# Mutating a minibinder against a winged-helix domain

A tyrosine sits among acidic side chains and a glycine-rich loop on our target, a Ribonuclease R winged-helix domain-containing protein from Halobacteria. A 69-residue minibinder faces this site, mainly with its second helix. All structures and outcomes here are computed, not measured.

Target sequence: MTGNDDTILEYLHEKQVALSPTGLHINLDREGYNISYSTVKRRLGHLEDVNLVERIDRKGGYYILTEKGQRYLSGDLGTEELEKADES

Starting binder: SLRAEIERIQRKIMELERQLAEVIRQMRRNPDDEEASRELYAEKRRLRRMIMNYEKALRRALEELRRSQ

Predicted starting complex, target first:
Amino acid sequence: MTGNDDTILEYLHEKQVALSPTGLHINLDREGYNISYSTVKRRLGHLEDVNLVERIDRKGGYYILTEKGQRYLSGDLGTEELEKADES
Amino acid sequence: SLRAEIERIQRKIMELERQLAEVIRQMRRNPDDEEASRELYAEKRRLRRMIMNYEKALRRALEELRRSQ
């Protein structure tokens, strides 16, 4: 996990939205986060690998926060889940 | 064992708190560097989130230990 991961998860949670990597990049940039498109896409891949986000279509266009992602934000992940998520 | 898990969680929290203290010290060292401050703030948020998750896990493990006695 990196600080950019928490930023992405918090944004998806706060706005209650599904966003593409492009949509996330544009919106985070507008709020003053200097996170490149390639970084956003790479971190979404990691977050999907550890099941904190998921794609809502087969083309992989839009990502939403999962129930596990909500548990992470609420402090409710177990230690095994946290250790796997903390891998960069 | 449950006691070994509790010790491991406590060590992890101590490690994260040490990292958090270092991030806070770095923020105080260069407060006018806006880009560095944004990066440090994001890291501070991550560390606080991780600590919260481990603290809740610790609370659950301690409760389980109390019930087993």

That tyrosine is the target's Y72. Each variant mutates the best design so far and is compared with it, and only improvements are carried forward.

## R49K

Where does R49K belong: stronger binder, weaker binder, or no change?

Prediction: A much weaker binder. In helix 2, the binder's R49 forms salt bridges with target D6 and E10, rests against Y72 and L73, and hydrogen-bonds to the L73 backbone. With lysine, no reliable bound arrangement emerges, suggesting that positive charge alone cannot replace arginine's broad, branched tip.

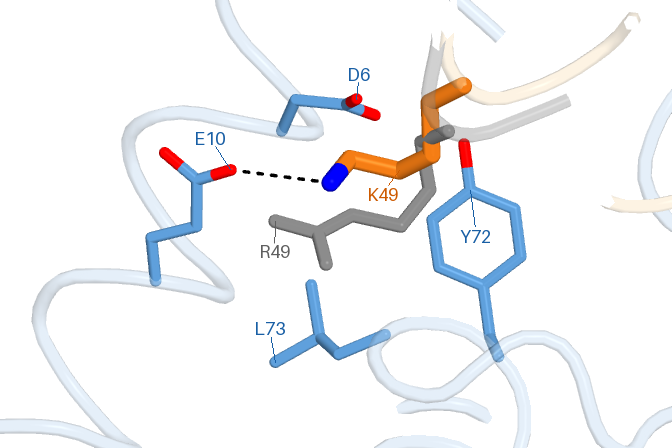
R49K is shown with the old side chain gray, the new one orange, and target D6, E10, Y72 and L73 blue. Only one of the repeated predictions is pictured each time, with dashes for its possible hydrogen bonds; a bond that most other predictions lack is treated as absent in the text.

## K56P

Should we expect K56P to boost binding?

Prediction: No, expect a steep decline. The binder's K56 pairs with target D76, lies against G75 and hydrogen-bonds to the S74 backbone. The proline variant cannot be placed with confidence, probably because proline both removes the charged tip and distorts helix 2.

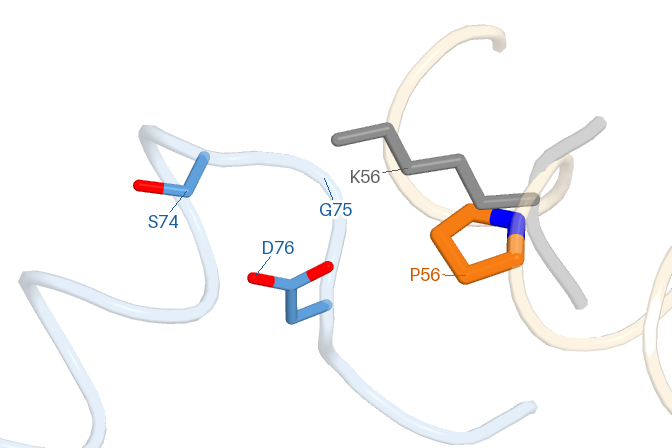
K56P is laid onto the earlier pose beside target S74, G75 and D76.

## R60K

After R60K, does the binder attach better than before?

Prediction: No, it attaches less well. Late in helix 2, the binder's R60 hydrogen-bonds to the backbone of target L77. Lysine keeps no lasting contact, perhaps for lack of reach.

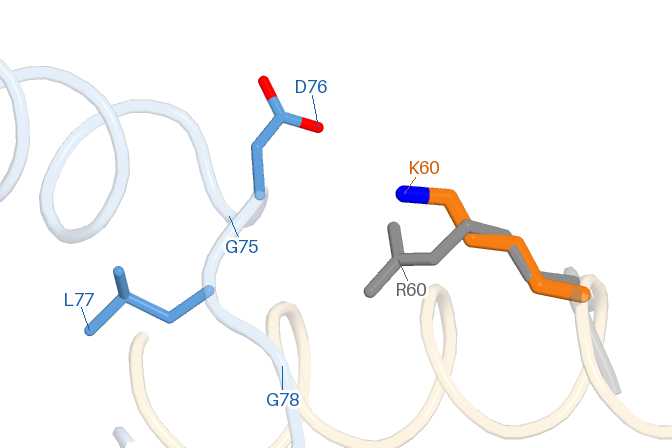
R60K appears with target G75, D76, L77 and G78.

## R38H

Is it true that R38H leaves binding unaffected?

Prediction: Yes, essentially unaffected. The binder's R38, in helix 2, only grazes target G32 and N34. Histidine loses those touches, which apparently contribute little.

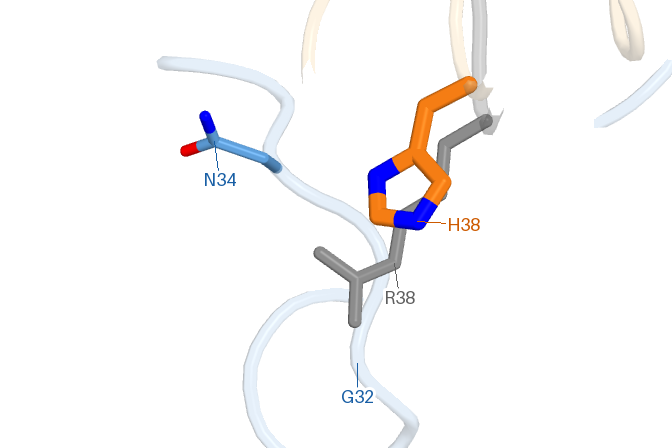
R38H appears with target G32 and N34.

## R49M

Is R49M affinity-enhancing, affinity-reducing, or affinity-neutral?

Prediction: Strongly affinity-reducing. No convincing complex forms in the model. Methionine might lie against target Y72 and L73, but it cannot supply arginine's salt bridges to D6 and E10 or its backbone hydrogen bond.

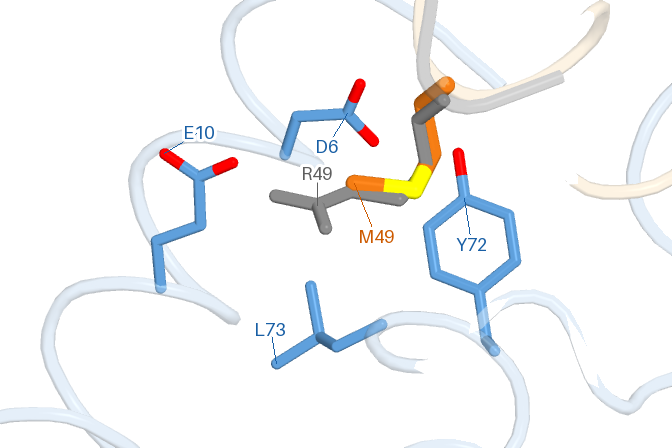
R49M appears with target D6, E10, Y72 and L73.

## R8L

Does R8L reduce binding to the target?

Prediction: Yes, sharply. The binder's R8, in helix 1, has no persistent target contact in this design, yet leucine leaves the binder's placement uncertain. The contacts do not explain this result.

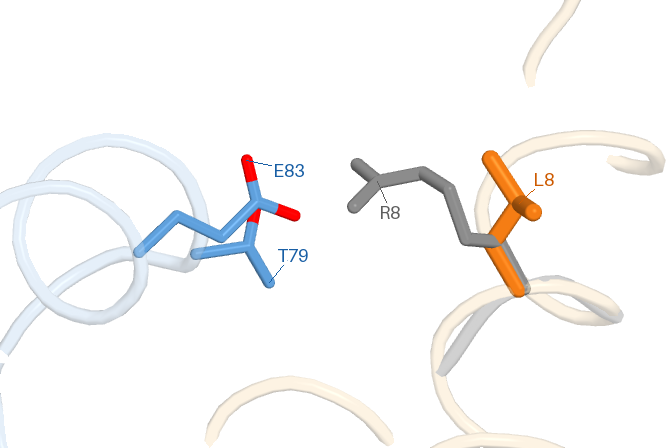
R8L is laid onto the earlier pose with target T79 and E83.

## R46M

Does R46M make a stronger binder, a weaker binder, or no change?

Prediction: A much stronger binder. In helix 2, the binder's R46 lies against target M1, T2, G3 and D6 and forms a salt bridge with D86. Methionine keeps only M1, T2 and D6, but a flexible, uncharged chain may fit better against the target's N-terminus.

Shifts elsewhere may also contribute. Binder E5 now meets target T79, while binder E35 and E43 hydrogen-bond to target N34 and the G3 backbone, respectively. Binder R45 loses its salt bridge to target E10, and binder Y54 leaves target T79. R46M is carried forward.

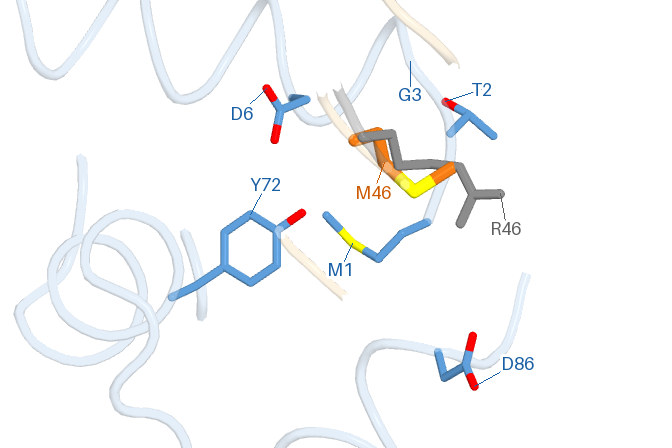
R46M appears with target M1, T2, G3, D6, Y72 and D86.

## M52H

Should we expect a boost from M52H?

Prediction: No, expect a decline. The binder's M52, in helix 2, rests on target G75, whereas histidine only brushes S74 and G75. A pliable nonpolar chain probably covers the glycine better than a polar ring does.

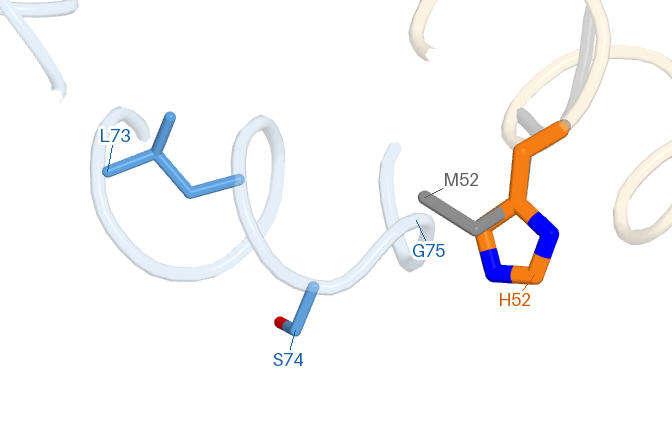
M52H appears with target L73, S74 and G75.

## N53T

Can you say whether the binder attaches better after N53T?

Prediction: It attaches far less well. From helix 2, the binder's N53 hydrogen-bonds to the backbone of target Y72, D76 and L77. Threonine retains the packing against target G75 and L82 but loses those bonds, probably because its short hydroxyl side chain cannot span the same partners as an amide. Binder E5 and I9 also lose target T79, and new contacts from binder R38 and Y54 do not appear to compensate.

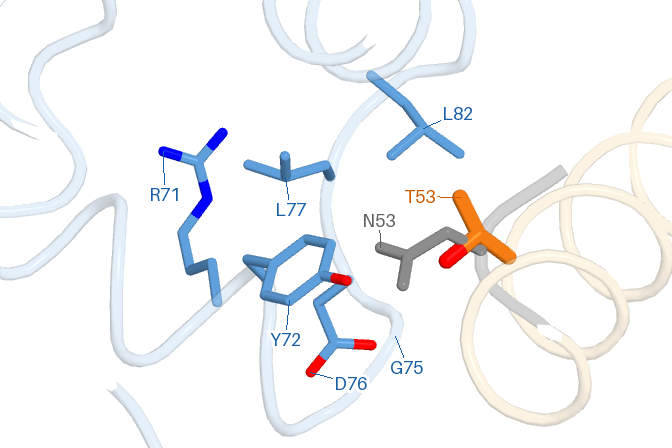
N53T appears with target R71, Y72, G75, D76, L77 and L82.

## R49Y

Is it true that R49Y would leave binding unaffected?

Prediction: No, binding would drop steeply. The binder no longer finds a dependable position. Tyrosine is bulky and neutral, so it presumably cannot stand in for arginine beside the target's acidic D6 and E10.

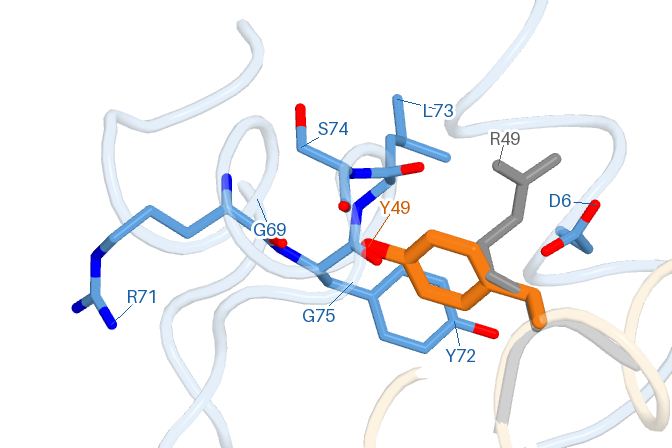
R49Y is laid onto the earlier pose near target D6, Y72 and L73.

## Y54N

How would you categorise Y54N: affinity-enhancing, affinity-reducing, or affinity-neutral?

Prediction: Strongly affinity-reducing. The binder's Y54, in helix 2, leans on target L82, and with asparagine the modelled complex becomes unreliable. A small polar group likely offers that leucine too little hydrophobic surface.

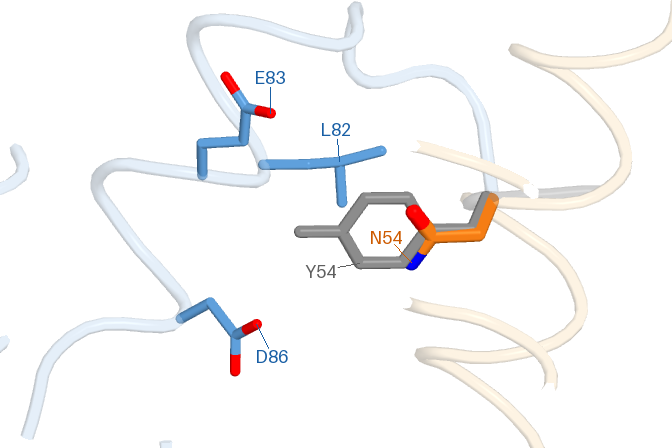
Y54N is laid onto the earlier pose with target L82, E83 and D86.

## R60H

Does R60H reduce binding?

Prediction: Yes, it reduces it. Like lysine, histidine loses the hydrogen bond to the target's L77 backbone, again suggesting a need for arginine's reach. Nearby, binder K56 also loses its hold on target S74 and G75.

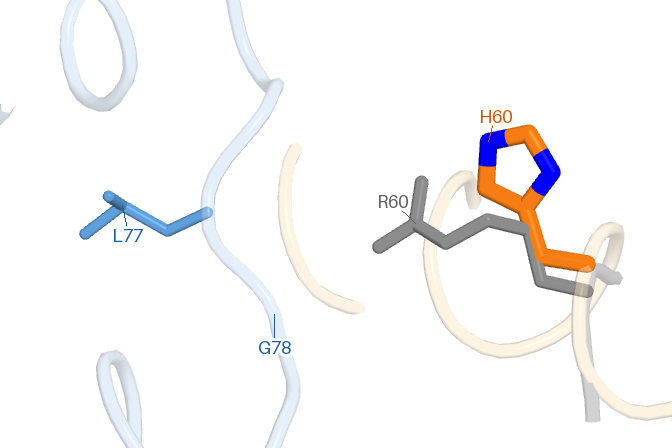
R60H appears with target L77 and G78.

## A42M

Which bin fits A42M: stronger binder, weaker binder, or no change?

Prediction: A stronger binder. In helix 2, the binder's A42 reaches only target G3. Methionine extends to N4 and Y33 as well, plausibly filling space that alanine leaves empty. Binder M52 also gains contact with target S74, and binder N53 with target Y72 through added packing. A42M joins R46M in the best design so far.

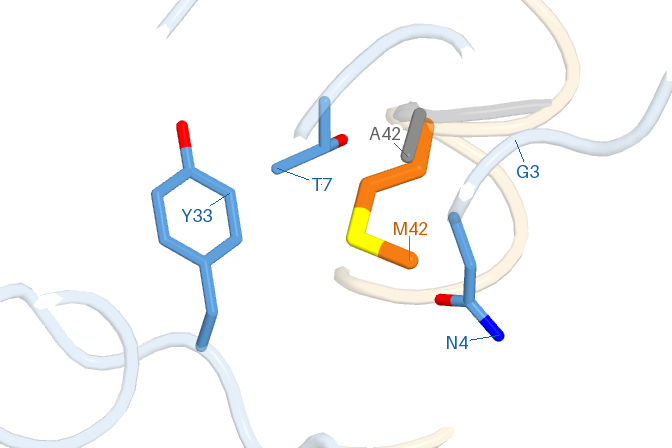
A42M appears with target G3, N4, T7 and Y33.

## E35Q

Is E35Q likely to boost binding?

Prediction: No, expect no change. Early in helix 2, the binder's E35 hydrogen-bonds to target N34. Glutamine preserves that bond and adds some packing against the same residue, so the charge seems dispensable.

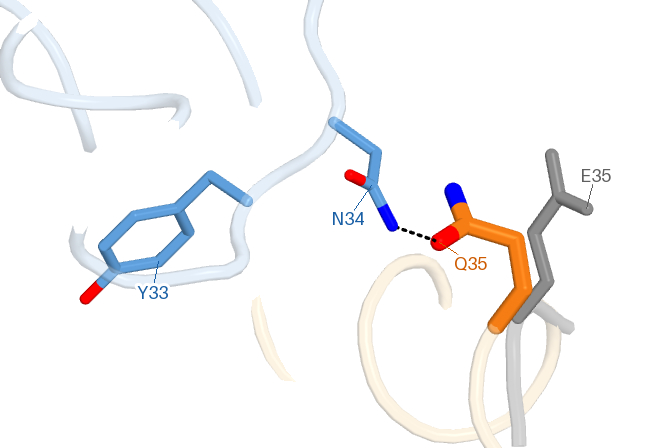
E35Q appears with target Y33 and N34.

## A61T

With A61T, does the binder attach better than before?

Prediction: No, about as before. The binder's A61, in helix 2, has no regular partner on the target. Threonine just skims target T79, apparently too lightly to matter, while binder M52 and N53 lose their added packing against target S74 and Y72.

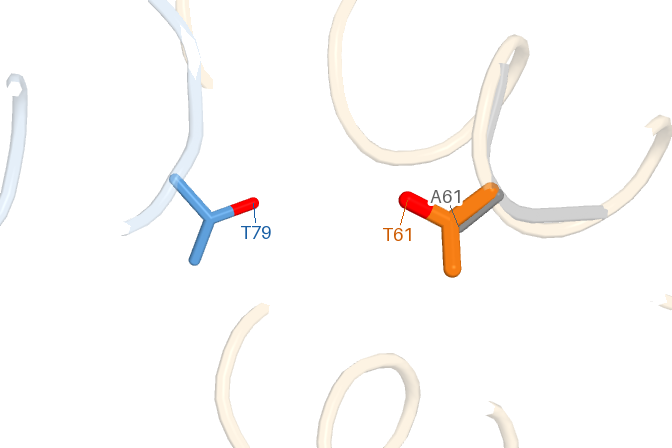
A61T appears with target T79.

## R18G

Would R18G leave binding unaffected?

Prediction: Yes, essentially unaffected. Neither arginine nor glycine engages the target consistently from this helix 1 position. Glycine can loosen a helix, but no clear penalty shows here.

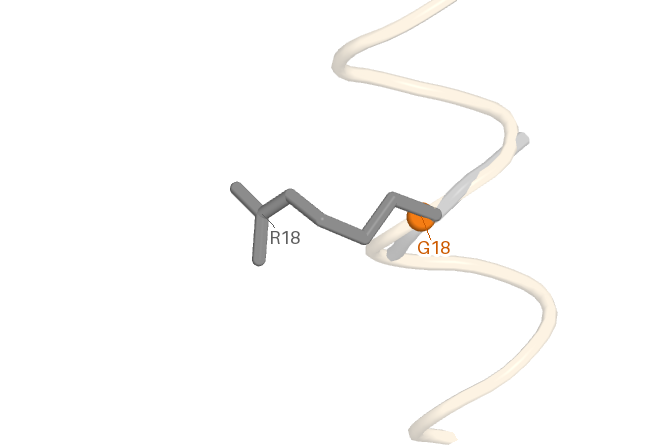
R18G appears with no target residue close enough to draw.

## What this target wants

The best design overall carries R46M and A42M. It is predicted to bind far better than the starting binder, with a confidently modelled interface.

Final binder: SLRAEIERIQRKIMELERQLAEVIRQMRRNPDDEEASRELYMEKRMLRRMIMNYEKALRRALEELRRSQ

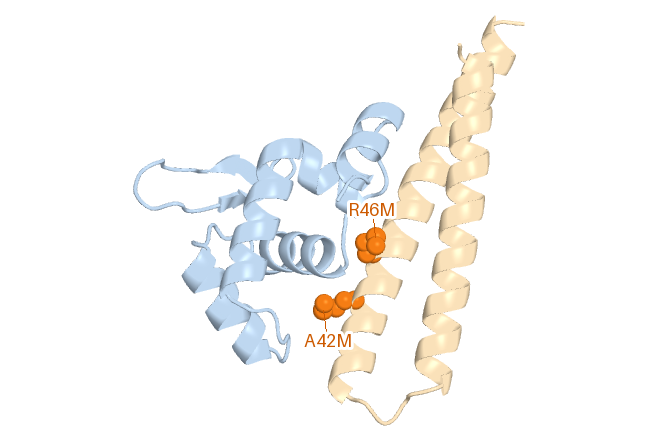
The final complex shows the target in pale blue and the binder in pale orange, with the binder's M42 and M46 as orange spheres.

The predictions favor a helix that presents well-matched polar groups. Arginine at binder position 49 engages target D6 and E10, while asparagine at 53, lysine at 56 and arginine at 60 hydrogen-bond to the target backbone between Y72 and L77. Position 56 is tested only with proline, so its need for lysine is less certain.

Around these, the predictions favor sizeable, largely nonpolar side chains: methionines at binder positions 42 and 46 against the target's N-terminal region, methionine at 52 over target G75, and tyrosine at 54 against target L82. Binder positions 18, 35, 38 and 61 tolerate the mutations tried.

They argue against replacing binder R49, N53 or R60, even with similar residues, against proline within the binding helix, and against more polar substitutes at 52 and 54. They also favor keeping binder R8, whose salt bridge to target E83 in the final model hints at a role the starting contacts do not reveal.